# Side-chain swaps in a nanobody against thiamine-phosphate synthase

A tyrosine stands out among the glutamates and lysines of one helix in bacterial thiamine-phosphate synthase, the target of this nanobody. All structures and binding outcomes described here are computational estimates, and none has been measured.

Target sequence: MFDLKKLIEKEKFVLYVVTDDKFLPQSAGRKDISKIKEIVRRCKDGGVKILQYRAKKLDMFIQLKQAEEMKYECEKEGIFFFVNDRADLAYIIGENKIHIGQEDIPPEKLKEKFNDFIIGLSTHNIRQVKDAMKKKHLLNYISFGPIFKTKTKENPYPTTGIENLKRAIKLSDLPVVAIGGINYDNIDKVVKASARAVAVISYILENPKEIEKRSQKLIKKALENMS

Starting nanobody: QVQLVESGGGLVQAGGSLRLSCAASGFTIRGEAMAWYRQAPGKEREWVAAILSRSGRTKYADSVKGRFTISRDNAKNTVYLQMNSLKPEDTAVYYCYVLGDGEYWGQGTQVTVSA

A model of the two together, with the target as the first chain:
């Protein structure tokens, strides 16, 4: 069974990649499915350990086909696969790892129906971290962010900054995935705040040919700045 | 401790069949992603066939599609690769693979297909 705490213990630092409509192919045709395969292969070669399928705007038939192919390629390459938000999509493709936000179906309700789901929960401030700890037995991990300013996700939450990241990690009994505006120039600050798992969207995915190189650079800089 | 042990390899003439087995211990294979890889001398390890986690759907490399069948027996905690219509190009060490709480590999079993 997937356990992010054990993965962090084994790897020392975990790079977690999240997709976005901007960087996904726009169809499920053969050429576009080849792009999905290539994204996963380059992520593997770059040292990425977790990949989340996140799409908000693509038609559901396209999402179904892309997500199933991405799951397959991840499992072939040894990358752990998560579905964003959609419990119905996860169930249909046979995936029990899901990441949800504050406005999605709550963990309690998912577990009533899908008791074997492995759940990550987004948090955006210290109050939400404390609330998540009251239900930690339902969760595998939390994410915390946006740490820095980002244009990739539409969300109403202000940036948390590094000091709140430090507080979130101290308060959390679960692994914390830092997310939001993280890139090569600022990842040192994130790991010095004791983050050991980091999620990235645009810095990794905006330039498909550089996925491997940018992933390797992030991981190397993170490892060099951990004490 | 997770352990994967392949067996069933050997020497076979072209056109023949072999069935490889991968016995798992230290975890339950039910619902896990399982695959077979192979590595020919001087070549990189290549993927051959897979069973997806939870759904159990199977996938095959183009080079083996229609000739090889991956399956599992949950009661025996064992994964199989049925290899039919074997070709000299199928000569390789075959490795069992599982993605559980991490990546696990077997030690491999040699398959040699003579002309």
């Amino acid at each position: 069974m997937f356990d992010l705490k054990k993965l962090i213990e084994k790897e020392k630092f975990v790079l977690y990649v999240v997709t976005d409509d901007k960087f996904l192919p726009q169809s499920a045709g053969r050429k576009d499915i080849s792009k999905i395969k290539e994204i996963v292969r380059r992520c593997k070669d770059g040292g990425v350990k977790i990949l989340q399928y996140r799409a908000k705007k693509l038609d559901m038939f396209i999402q179904l086909k892309q997500a199933e192919e991405m799951k397959y390629e991840c499992e072939k390459e040894g990358i752990f696969f998560f579905v964003n938000d959609r419990a119905d999509l996860a169930y249909i493709i046979g995936e029990n790892k899901i990441h949800i936000g504050q406005e999605d179906i709550p963990p309690e309700k998912l577990k009533e129906k899908f008791n074997d789901f492995i759940i990550g929960l987004s948090t955006h401030n210290i109050r939400q971290v404390k609330d998540a700890m009251k239900k930690k037995h339902l969760l595998n991990y939390i994410s915390f962010g946006p740490i820095f300013k980002t244009k990739t996700k539409e969300n109403p939450y202000p940036t948390t900054g590094i000091e709140n990241l430090k507080r979130a990690i101290k308060l959390s009994d679960l692994p914390v995935v830092a997310i939001g505006g993280i890139n090569y120039d600022n990842i040192d600050k994130v790991v010095k705040a004791s983050a050991r798992a980091v999620a990235v969207i645009s810095y990794i995915l905006e330039n498909p040919k550089e996925i491997e190189k940018r992933s390797q650079k992030l991981i190397k800089k993170a490892l060099e700045n951990m004490s | 401790q997770v352990q994967l042990v392949e067996s069933g390899g050997g020497l076979v003439q072209a056109g023949g069949s072999l069935r490889l087995s991968c016995a798992a211990s230290g975890f339950t294979i039910r619902g896990e992603a399982m695959a077979w890889y192979r590595q020919a001398p001087g070549k990189e390890r290549e993927w051959v066939a897979a069973i997806l986690s939870r759904s159990g759907r199977t996938k095959y490399a183009d080079s083996v599609k229609g000739r090889f069948t991956i399956s599992r027996d949950n009661a025996k905690n064992t994964v199989y690769l049925q290899m039919n219509s074997l070709k000299p190009e199928d000569t390789a060490v075959y490795y069992c693979y599982v993605l559980g709480d991490g990546e696990y590999w077997g030690q491999g079993t040699q398959v040699t297909v003579s002309a």

Residues are numbered sequentially along each chain, without an antibody numbering scheme. Each trial alters the parent, meaning the best design so far, and is compared with it. The first parent is the starting nanobody, which cannot be placed reliably on the target.

Trial 1. The net result of swapping R to V at position 54 in CDR2 and Y to E at position 97 in CDR3 is poorer predicted binding. The pair removes a positive charge and replaces an aromatic ring with an acid. Neither design has a dependable pose, so contacts cannot explain the loss, and the parent stays.

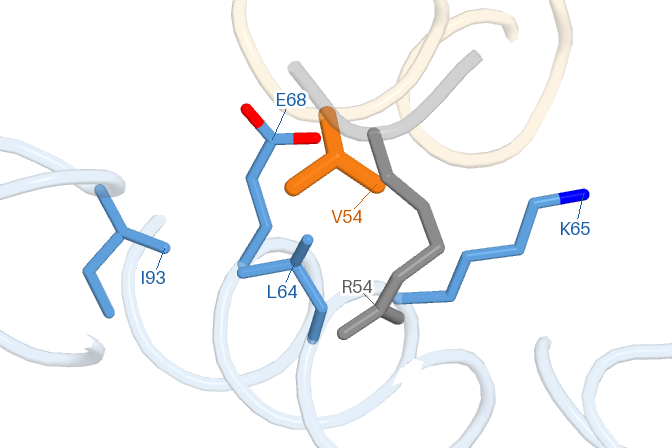
R to V at position 54 near target L64, K65, E68 and I93, with the old binder laid onto the new pose, the old side chain gray, the new one orange and target residues blue. Here and below, any dashes link polar atoms that lie close in one sampled model; only those that persist from model to model count as bonds in the text.

Trial 2. If S goes to K at position 53 in CDR2 and G to N at position 100 in CDR3, affinity is expected to decrease. Both swaps put larger polar side chains where small residues stood. The binder's placement remains uncertain, the two effects cannot be separated, and neither swap is kept.

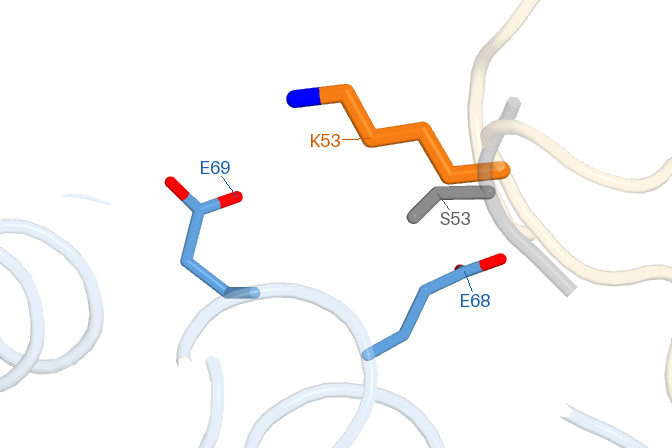
S to K at position 53 near target E68 and E69, with the old binder laid onto the new pose.

Trial 3. Carrying G to K at position 100 alone, the binder is predicted to attach more firmly. A well-defined pose now appears, although K100 only grazes target M1, F2 and F80. Such slight contact does not explain the gain, but replacing a flexible glycine may restrict CDR3 to a more suitable shape. This design becomes the parent.

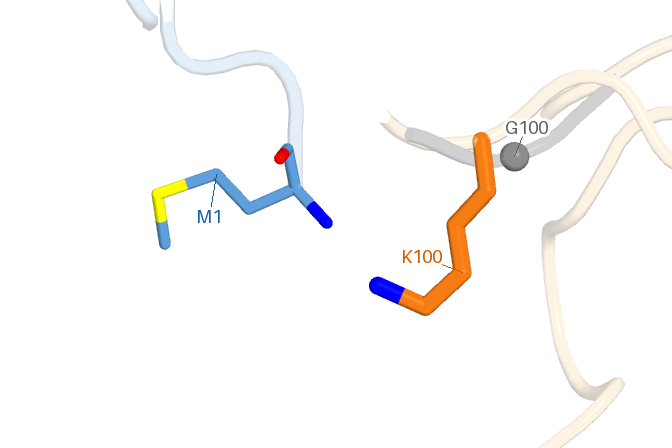
G to K at position 100 near target M1.

Trial 4. Assessed with R to S at position 54, the binder falls far short of the parent in predicted binding. The parent's R54 lies against target loop residues G94 and N96 and forms a salt bridge with D116. Serine has neither the reach nor the charge for that bridge, which may be why the variant has no settled pose. R54 is retained.

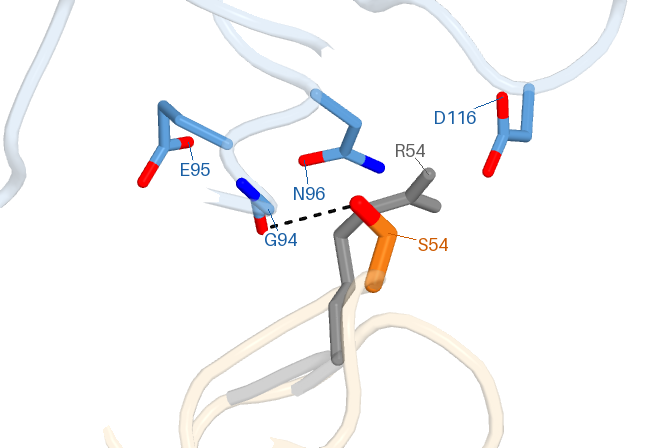
R to S at position 54 beside target G94, E95, N96 and D116.

Trial 5. With R to H at position 54, computed binding comes out weaker than for the parent. The placement again becomes unreliable. Histidine offers more packing surface than serine, but it is shorter than arginine and mostly uncharged at neutral pH. Both single swaps suggest that target D116 and the neighbouring loop call for a long, positive side chain, and the parent stands.

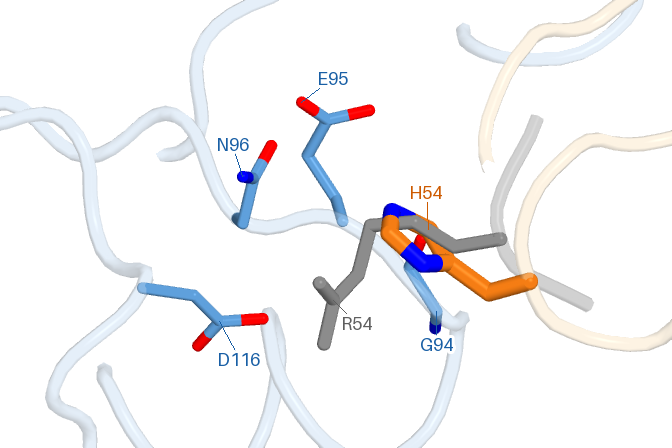
R to H at position 54 beside target G94, E95, N96 and D116, with the variant laid onto the parent's pose.

Trial 6. The upshot of L to F at position 52 in CDR2 is improved predicted binding. Leucine rests on target Y72 alone, whereas phenylalanine also covers E75 and K76, one helical turn along. The broad ring plausibly suits both the tyrosine and the hydrocarbon stems of these charged residues. Elsewhere, binder R57 gains packing against Y72, binder W47 loses it, and binder K59 gains a salt bridge with target E69. F52 is carried forward.

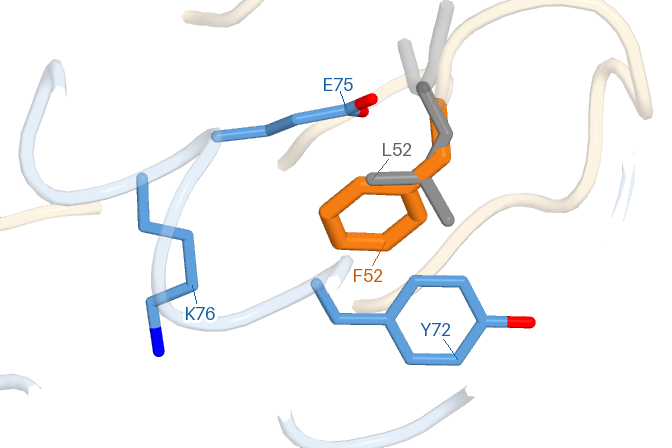
L to F at position 52 beside target Y72, E75 and K76.

Trial 7. When S goes to R at position 53 and R to L at position 54, affinity is expected to drop sharply. In the parent, S53 hydrogen-bonds to target K71 and E75, with a backbone hydrogen bond to E75 as well, while R54 lies along G94, E95 and N96 and pairs with D116. The variant cannot be placed with confidence. Arginine may crowd the serine's site and leucine cannot form a salt bridge, so either could be responsible. Both swaps are dropped.

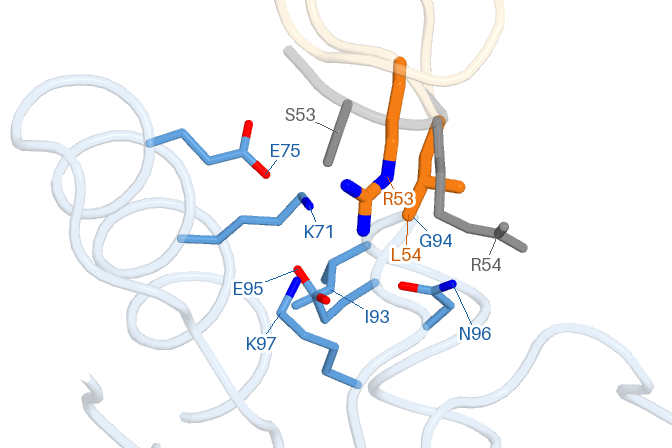
S to R at position 53 and R to L at position 54 near target K71, E75, G94, E95 and N96, with the variant laid onto the parent's pose.

Trial 8. Carrying L to R at position 99 in CDR3, the binder is predicted to hold the target far less firmly. L99 sits against target E75, G78 and the strand residue F80, and no reliable pose survives its replacement. Despite the nearby glutamate, this patch appears to suit compact nonpolar packing better than a long, charged group. The parent keeps its leucine.

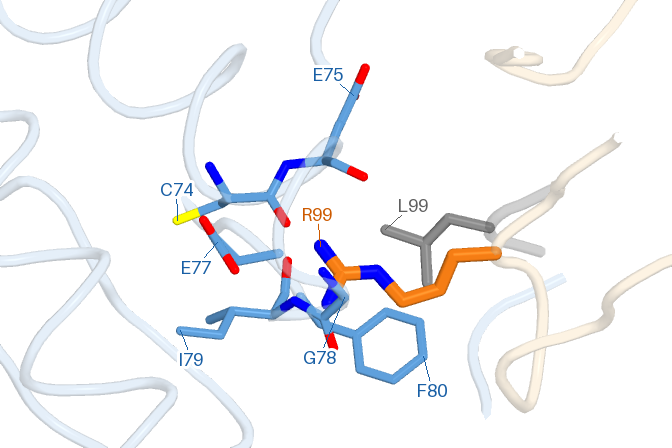
L to R at position 99 near target E75, G78, I79 and F80, with the variant laid onto the parent's pose.

Trial 9. Evaluated with F to L at position 52 and Y to I at position 97, the binder underperforms the parent in modelled binding. The pose changes: L52 meets target L64, E68 and I92, where F52 covered Y72, E75 and K76. Binder I97 lies against target F61, whereas Y97 only skimmed E75, E77 and G78. Because an earlier parent had L52 resting on Y72, the isoleucine probably contributes to the shift. Neither swap is adopted.

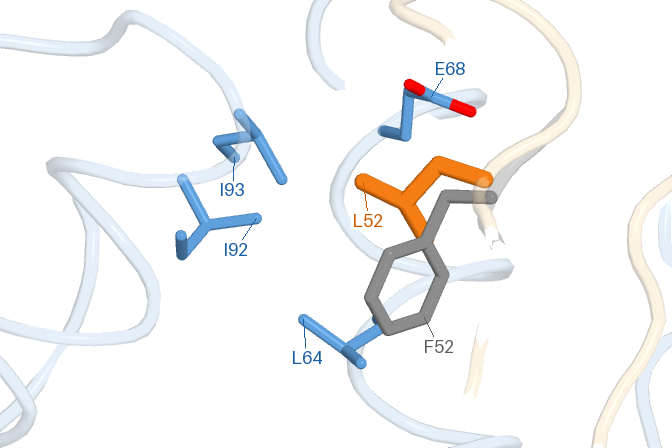
F to L at position 52 near target L64, E68, I92 and I93, with the old binder laid onto the new pose.

Trial 10. With S to I at position 53 and G to P at position 102 in CDR3, predicted binding is much weaker than for the parent. Isoleucine lacks the hydroxyl that links S53 to target K71 and E75. G102 only brushes target F80, but proline could distort the CDR3 backbone. The variant has no trustworthy pose, the share of each swap is unknown, and the parent is unchanged.

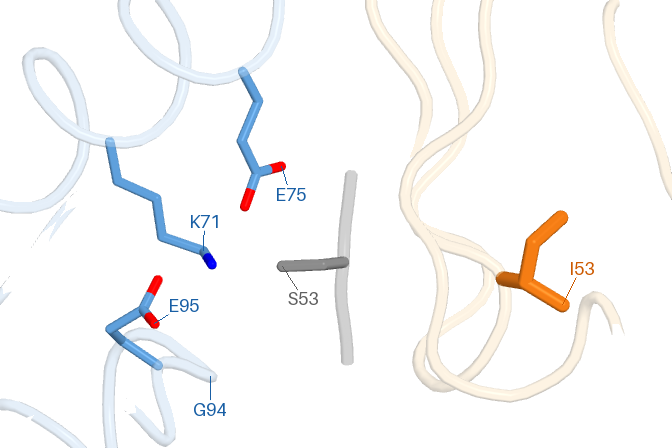
S to I at position 53 near target K71, E75, G94 and E95, with the variant laid onto the parent's pose.

Trial 11. The result of S to T at position 53 alone is far poorer predicted binding. Threonine keeps a hydroxyl that could in principle bond to target K71 and E75, yet the pose is no longer well defined. Its extra methyl group probably does not fit, a reading consistent with the losses in every trial that enlarges this residue. S53 stays.

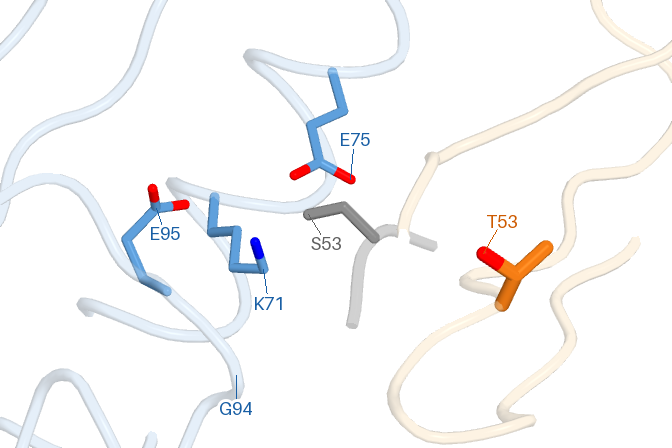
S to T at position 53 near target K71, E75, G94 and E95, with the variant laid onto the parent's pose.

Trial 12. If A goes to R at position 33 in CDR1, affinity is expected to fall steeply. The parent's alanine fits against target E75, while the variant lacks a dependable placement. Arginine might seem a natural partner for a glutamate, but a gap that a methyl group spans probably leaves it too little room. The swap is discarded.

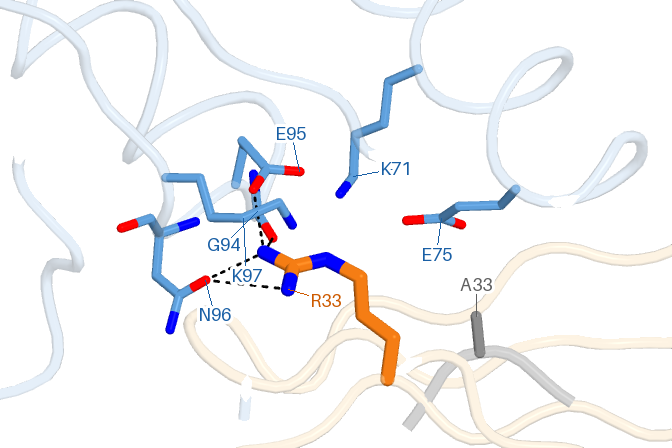
A to R at position 33 near target K71, E75, E95 and N96.

Trial 13. Carrying K to R at position 59 in CDR2 and K to Y at position 100, the binder is predicted to attach more firmly. R59 preserves the lysine's salt bridge with target E69 and its packing against Y72, though it comes near the like charges of target K37 and K65. Y100 settles against target M1, where K100 only grazed M1 and F80, and binder R57 loses its packing against Y72. A ring against methionine is a plausible source of the gain, but neither swap is tested alone. Both pass into the new parent.

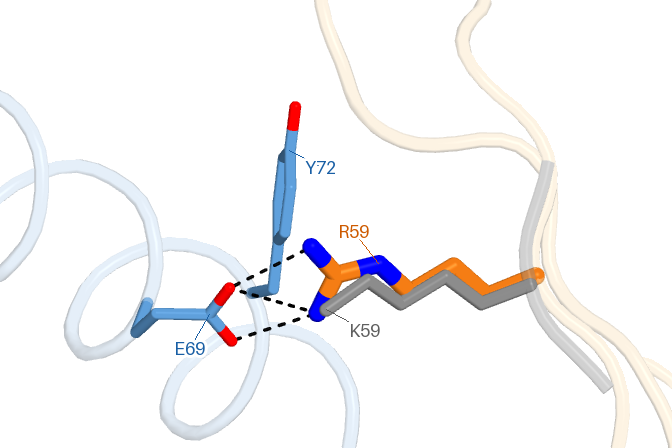
K to R at position 59 beside target E69 and Y72.

Trial 14. With Y to F at position 97 and D to I at position 101, both in CDR3, computed binding comes out stronger than for the parent. F97, like the tyrosine, makes only glancing contact, now with target E75, K76 and G78. D101 lightly touched target M1, K6 and F80, whereas I101 packs against K6, presumably along its hydrocarbon stem. Binder E32 also gains a hydrogen bond to the backbone of target M1. A closer fit at the target's N-terminus may explain the gain, but the credit belongs to the pair, and both are kept.

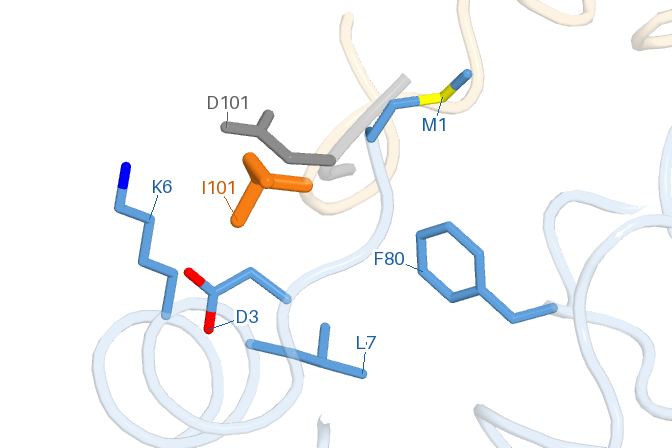
D to I at position 101 near target M1, D3, K6, L7 and F80.

The design from trial 14 is the best overall, with far better predicted binding than the starting nanobody. It differs from the start in carrying F52, R59, F97, Y100 and I101.

Final nanobody: QVQLVESGGGLVQAGGSLRLSCAASGFTIRGEAMAWYRQAPGKEREWVAAIFSRSGRTRYADSVKGRFTISRDNAKNTVYLQMNSLKPEDTAVYYCFVLYIGEYWGQGTQVTVSA

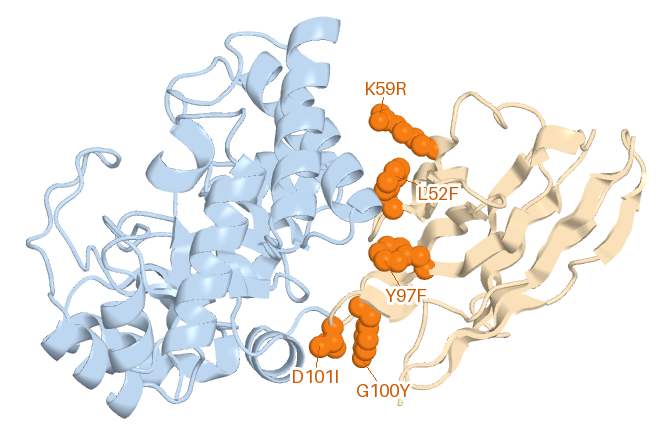
The whole final complex, with the target pale blue, the binder pale orange and the side chains that differ from the start as orange spheres.

The predictions favor a binder whose CDR2 grips the target helix around Y72 and E75. That means an aromatic ring at position 52, a small hydrogen-bonding serine at 53, and an arginine at 54 reaching target D116. Positive side chains at 57 and 59 pair with target E68 and E69, and a small residue at 33 sits against E75. In CDR3, the predictions favor leucine at 99 over target G78 and F80, and lysine over glycine at 100. Y100, F97 and I101 are also favored, though each only as part of a paired swap. Further modelled contacts remain untested: framework Y37 and W47 meet target K76, and binder E103 forms a salt bridge with target K44. The changes to avoid are enlarging position 53 even by a methyl group, replacing R54 with a shorter, neutral residue, and putting arginine at 33 or 99 merely because a target glutamate lies nearby.